Engineer: The target is a STAS domain-containing protein from Streptomyces, possibly just one domain of it, and the binder is a nanobody.

Target: MESPKVTVRSDADGVYVVSCAGEFDQDTIGELGTICARLDSGAKLLVLDVKNVAFADSSFLNTLIRLRNTRPLVLEGPLPDQLSRLLTLTGALGLFEMRDDDAQAS

Starting nanobody: QVQLVEYGGGSVQAGGYLRLSCVASGSLASNNVRGWYRQAPGKERELVASILSNGVAIYADSVKGRFTISRDNAKNTVYLQMNSLKPEDTAVYYCAALEFTPRDRDYWGQGTQVTVSS

How does it sit?

Analyst: All structures and outcomes here are computed predictions, not measurements. Numbering is sequential along each chain. In CDR1, Asn31 hydrogen-bonds to the target's Asp57 and Ser58. In CDR2, Ser50 bonds to the target's Thr90 backbone and Asn54 to its Asn62, while Leu52 and Ile58 cover its Leu61, Asn62, Ile65, Gly91 and Ala92. In CDR3, Leu98 and Phe100 rest against the target's Leu89, Leu86 and Asp57, and Asp104 and Asp106 pair with its Arg85. Framework residues Tyr37 and Leu47 also make contact.

Engineer: Each step edits the best design so far, the template. What does F100I do in CDR3?

Analyst: Predicted binding is weaker, so the starting design remains the template. Phenylalanine touches the target's Asp57 and Leu86, whereas isoleucine trades Leu86 for Phe55. The shorter, branched side chain may fit that hydrophobic surface less well.

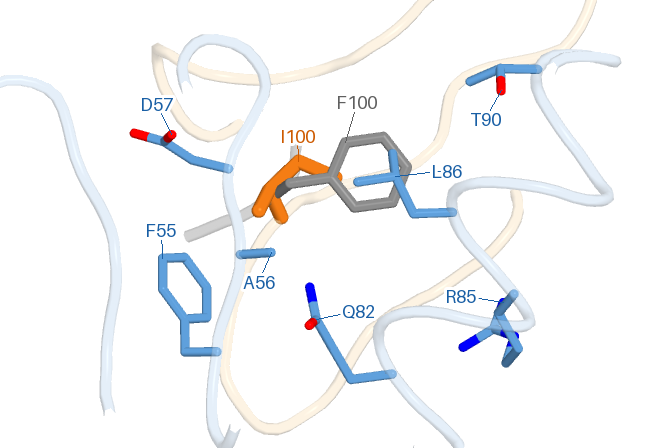
F100I near the target's Phe55, Asp57 and Leu86, with the old side chain gray, the new one orange and target residues blue. Dashes in these pictures mark polar contacts in a single prediction; only those that persist from model to model count as bonds in the text.

Engineer: What about A29N in CDR1 with T101S in CDR3?

Analyst: The pair is a predicted gain and becomes the template. Neither residue at 29 holds a steady contact, and both at 101 only graze the target's Phe55. The binder's Asn31 adds a hydrogen bond to the target's Ser58, so the benefit may be indirect, and neither edit can be singled out.

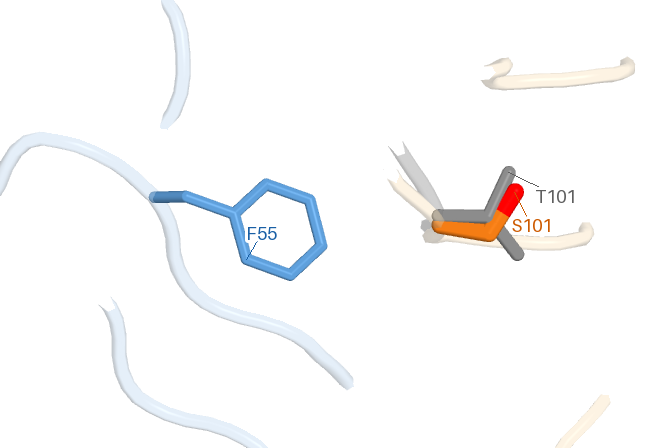
T101S beside the target's Phe55.

Engineer: And L52Y in CDR2?

Analyst: Predicted affinity is far lower, and the template stays. Tyrosine keeps leucine's contacts with the target's Leu61 and Asn62, adds Ile65 and hydrogen-bonds to Thr90. Elsewhere, the binder's Asn31 swaps its side-chain bonds for other contacts and Leu47 leaves the target's Gly91. The larger ring may be awkward to accommodate in these surroundings.

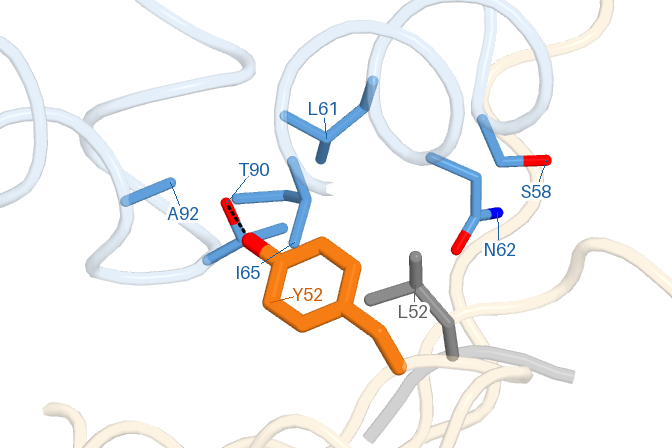
L52Y among the target's Leu61, Asn62, Ile65 and Thr90.

Engineer: How do N54L, L98W and S101D fare together?

Analyst: They score far below the template and are dropped. Leucine cannot make Asn54's hydrogen bond to the target's Asn62, a possible cause. Tryptophan lies against the target's Leu89 as leucine does, and aspartate still only brushes its Phe55.

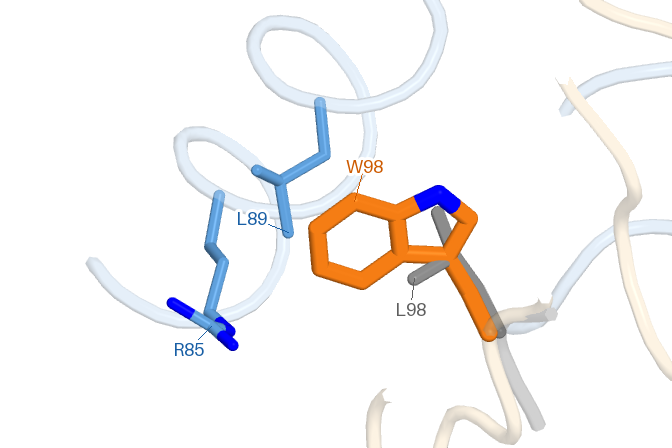
L98W beside the target's Arg85 and Leu89.

Engineer: What if L52Y comes with I58S in CDR2 and P102K in CDR3?

Analyst: Predicted binding is stronger, and all three carry forward. The pose shifts. Tyr52 now nestles among the target's Leu61, Ile65, Ala92 and Leu95, hydrogen-bonding to the backbone of Thr90, Gly91 and Ala92. The binder's Ser58 gives up isoleucine's packing there and bonds to the Gly91 backbone. Lys102 forms a salt bridge with the target's Glu23 and lies against Phe55, which proline hardly reaches. Since tyrosine alone is a predicted loss, serine may be making room for it, though lysine could also contribute.

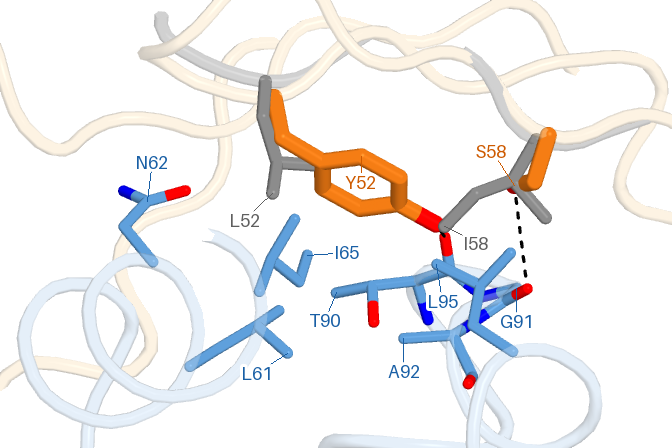
L52Y and I58S near the target's Ile65, Thr90, Gly91, Ala92 and Leu95, with the old binder laid onto the new pose.

Engineer: What does E99S do in CDR3?

Analyst: It is expected to help, and it joins the template. Glutamate and serine make the same backbone hydrogen bonds to the target's Ser58, so the contacts don't explain the gain. Removing a negative charge near the target's Asp57 is one possibility.

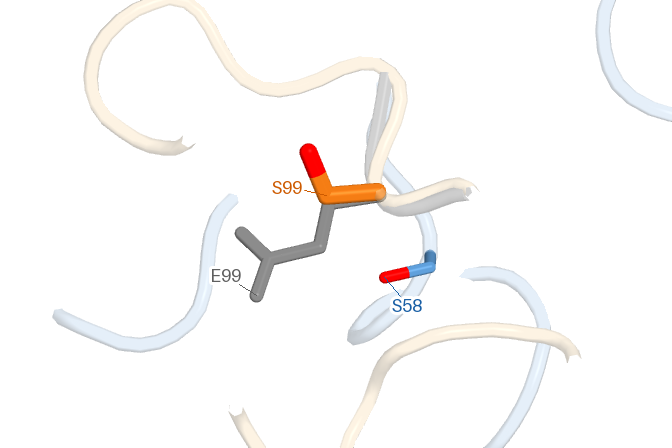
E99S beside the target's Ser58.

Engineer: And Y52I with S58L?

Analyst: That is a predicted loss, so neither is kept. Ile52 touches only the target's Ile65 and has no hydroxyl for its backbone. Leu58 covers the target's Gly91, Ala92 and Leu95 but forfeits serine's hydrogen bond. Hydrophobic contact apparently doesn't replace the polar network.

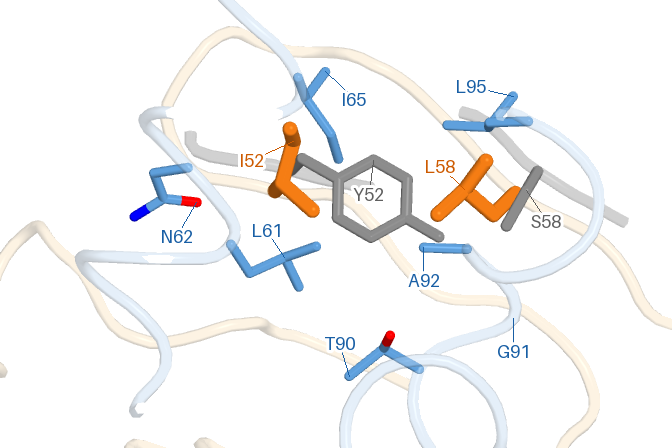
Y52I and S58L near the target's Ile65, Gly91, Ala92 and Leu95.

Engineer: What happens with N31T in CDR1 and S50K in CDR2?

Analyst: The pair scores far below the template and is discarded. No reliable binding arrangement emerges, so the new contacts are unknown. In the template, Asn31 meets the target's Ser58, Ser59 and Asn62, and Ser50 bonds to its Thr90 backbone. A long, charged lysine might not fit there, but either edit could be responsible.

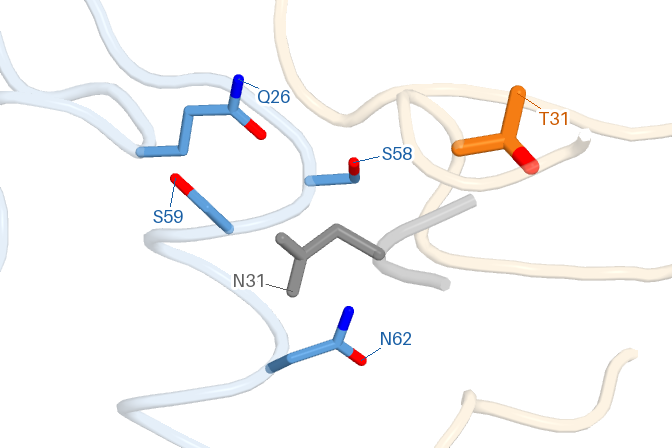
N31T near the target's Ser58, Ser59 and Asn62, with the variant laid onto the template's pose.

Engineer: How about S50G, Y52W and S99N?

Analyst: Predicted binding is much weaker, leaving the template unchanged. Gly50 loses the bond to the target's Thr90. Trp52 still fits against its Ile65, Ala92 and Leu95 but makes none of tyrosine's backbone bonds, and the binder's Ser53 lets go of the target's Asn62. Asn99's extra bond to the target's Ser58 seems not to compensate.

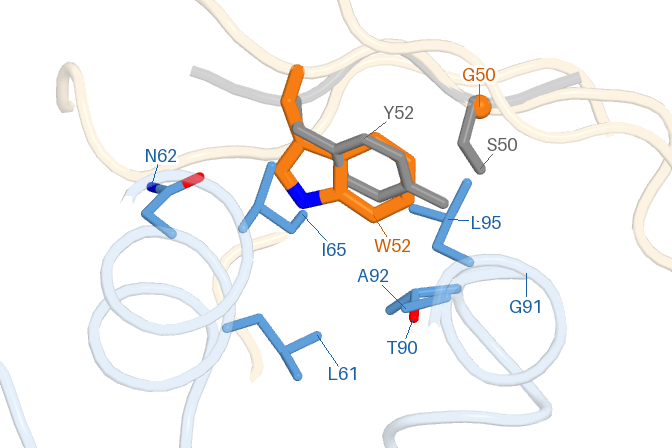
Y52W and S50G near the target's Ile65, Thr90, Ala92 and Leu95.

Engineer: And S53H in CDR2 with F100I and R103Y in CDR3?

Analyst: They bring a large predicted loss and are set aside. The nanobody sits differently. His53 meets the target's Ser58 instead of Asn62, Ile100 leaves its Leu89 and Thr90 for Phe55 and Asp57, and Tyr103 loses arginine's salt bridge to its Asp27. With three anchors altered, the cause can't be isolated.

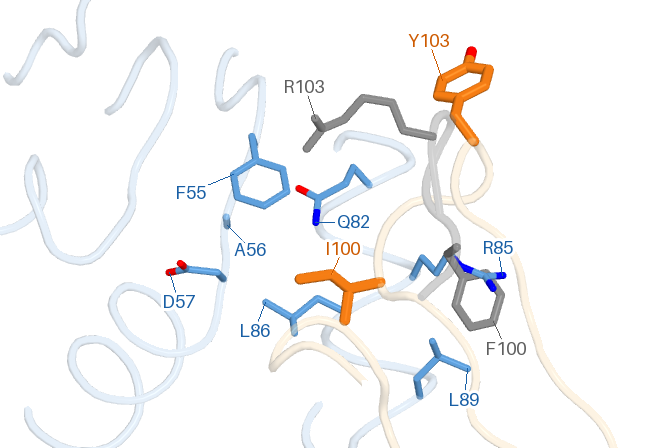
F100I and R103Y, with the target's Phe55, Asp57, Leu86 and Leu89 drawn and the old binder laid onto the new pose.

Engineer: What do N32R in CDR1 and S50T and V56R in CDR2 give?

Analyst: Predicted affinity falls sharply, and the template stands. The complex is too uncertain for its contacts to be read. In the template, Asn32 skims the target's Ser58, Ser50 bonds to its Thr90 and Val56 rests on its Ile65. Arginine at 56 might be repelled by the target's nearby Arg68, but that is conjecture.

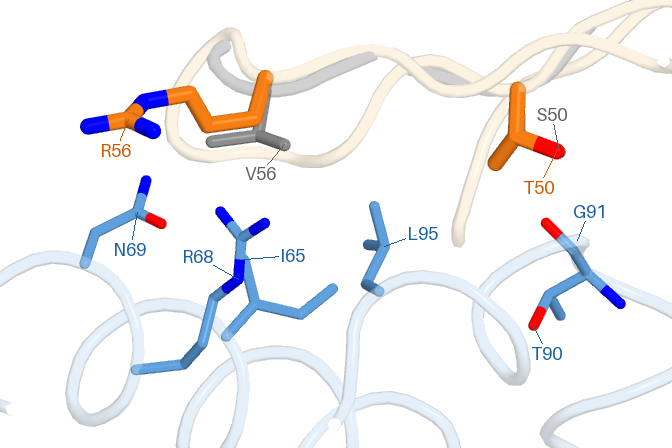
V56R and S50T near the target's Ile65, Arg68 and Thr90, with the variant laid onto the template's pose.

Engineer: What about S58L with S99N?

Analyst: They are expected to hurt considerably and aren't retained. Leu58 lies over the target's Gly91, Ala92 and Leu95, while the binder's Tyr52 loses its bonds to Gly91 and Ala92. That suggests a bulky residue at 58 competes with tyrosine for space. Asn99 again adds a bond to the target's Ser58, and its own effect is unresolved.

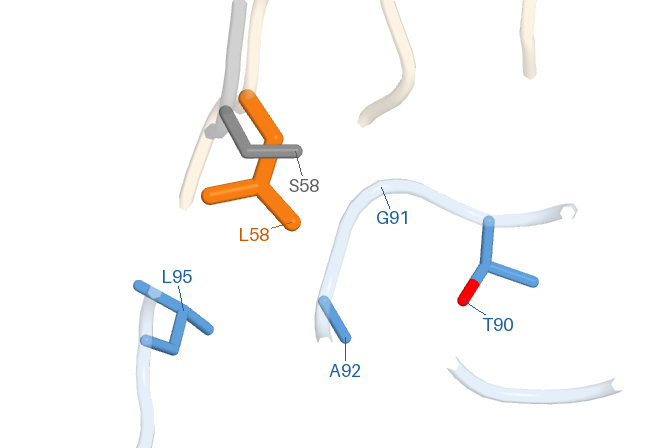
S58L beside the target's Gly91, Ala92 and Leu95.

Engineer: And Y52I alone?

Analyst: It scores below the template, so tyrosine stays. Isoleucine touches the target's Leu61 and Ala92 but loses Ile65, Leu95 and all the backbone bonds. This isolates position 52 and suggests that tyrosine's reach and hydroxyl matter in this pose.

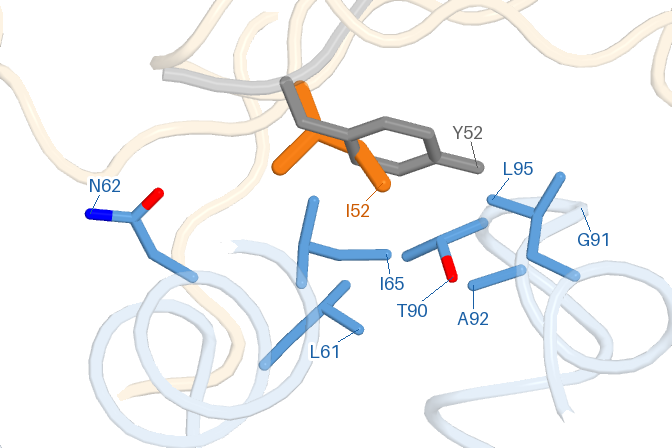
Y52I among the target's Leu61, Ile65, Ala92 and Leu95.

Engineer: What does F100L do?

Analyst: Predicted binding is about the same, and the template keeps phenylalanine. Leucine holds the target's Leu86 and Leu89 but misses Thr90, while the binder's Tyr37 and Leu98 pick up packing against Leu89. An aromatic ring seems optional here.

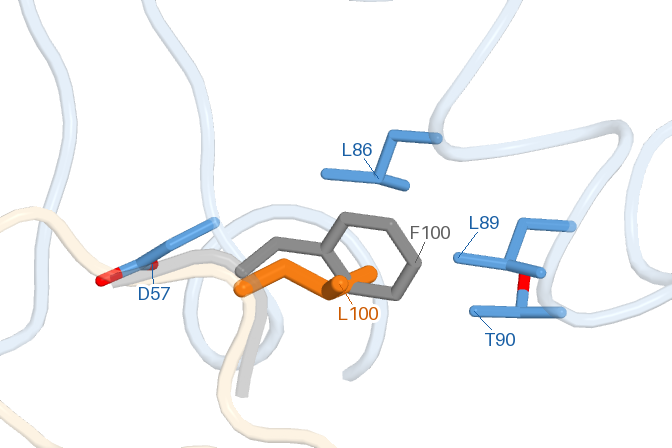
F100L beside the target's Leu86, Leu89 and Thr90.

Engineer: How do N32L, L98P and K102R fare?

Analyst: Predicted affinity is much lower, so none carries forward. Positions 32 and 98 make only glancing contact before and after, and Arg102 preserves lysine's contacts with the target's Glu23 and Phe55. However, the binder's Asn31 and Ser53 lose backbone bonds to the target's Ser58 and Asn62. Proline or the new leucine may distort the loops.

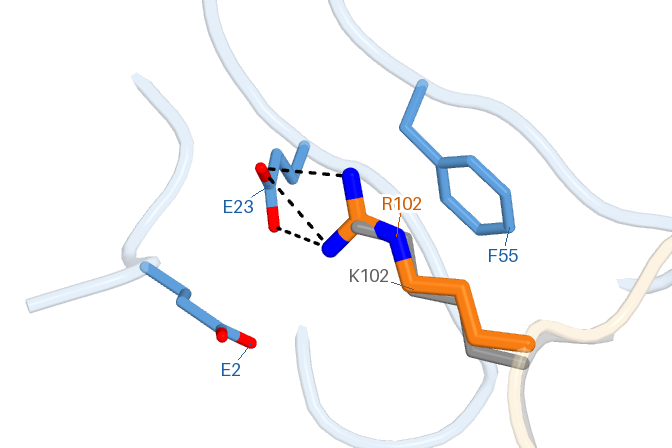
K102R near the target's Glu23 and Phe55.

Engineer: And N54S with F100H?

Analyst: They score level with the template, which stays. In this pose, either residue at 54 only skirts the target's Ile65, Arg66 and Asn69. Histidine, like leucine, covers the target's Leu86 and Leu89, apparently well enough.

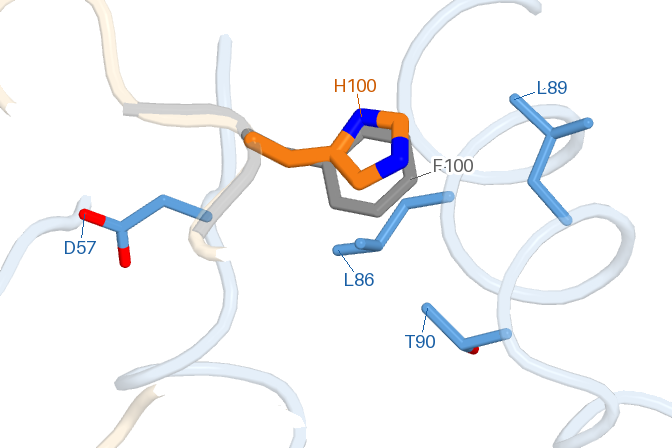
F100H beside the target's Leu86, Leu89 and Thr90.

Engineer: What about Y52L?

Analyst: It is a large predicted loss and is dropped. Leucine touches the target's Leu61 and Ile65 but loses Ala92, Leu95 and the backbone bonds, and the binder's Ser53 loosens its hold on the target's Asn62. Restoring the original residue no longer seems to suit its altered surroundings.

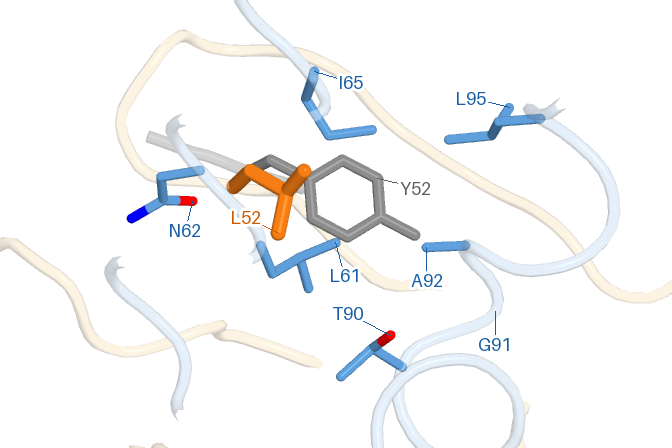
Y52L among the target's Leu61, Ile65, Ala92 and Leu95.

Engineer: Which design is best overall?

Analyst: The template carrying A29N, L52Y, I58S, E99S, T101S and P102K. Its predicted binding is far stronger than the starting design's, and its interface is modelled with confidence.

Final nanobody: QVQLVEYGGGSVQAGGYLRLSCVASGSLNSNNVRGWYRQAPGKERELVASIYSNGVASYADSVKGRFTISRDNAKNTVYLQMNSLKPEDTAVYYCAALSFSKRDRDYWGQGTQVTVSS

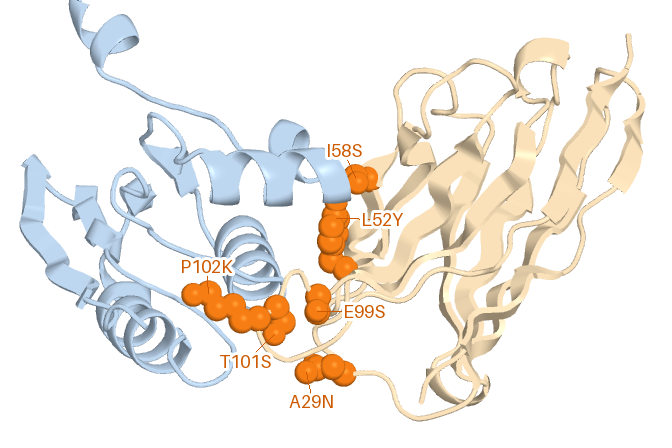
The whole final complex, with the target pale blue, the binder pale orange and side chains that differ from the start as orange spheres.

Engineer: So what does this target want from a binder?

Analyst: The predictions favor tyrosine at binder position 52, with its ring against the target's Leu61, Ile65, Ala92 and Leu95 and its hydroxyl at the backbone from Thr90 to Ala92. That preference holds with small, polar serines at binder positions 50 and 58, which bond to the same stretch.

The binder's Asn31, Ser53 and Ser99 hold the target's Ser58 and Asn62, largely through backbone bonds, with serine preferred over glutamate at 99. Position 100 covers the target's Leu86 and Leu89 and accepts phenylalanine, leucine or histidine. Positive side chains at 102 and 103 complement the target's Glu23 and Asp27.

The predictions argue against isoleucine at 100, leucine or isoleucine in place of the seated Tyr52, and a bulky neighbor at 58. Replacing Ser50 or putting proline at 98 also looks risky, though those edits appear only in combinations.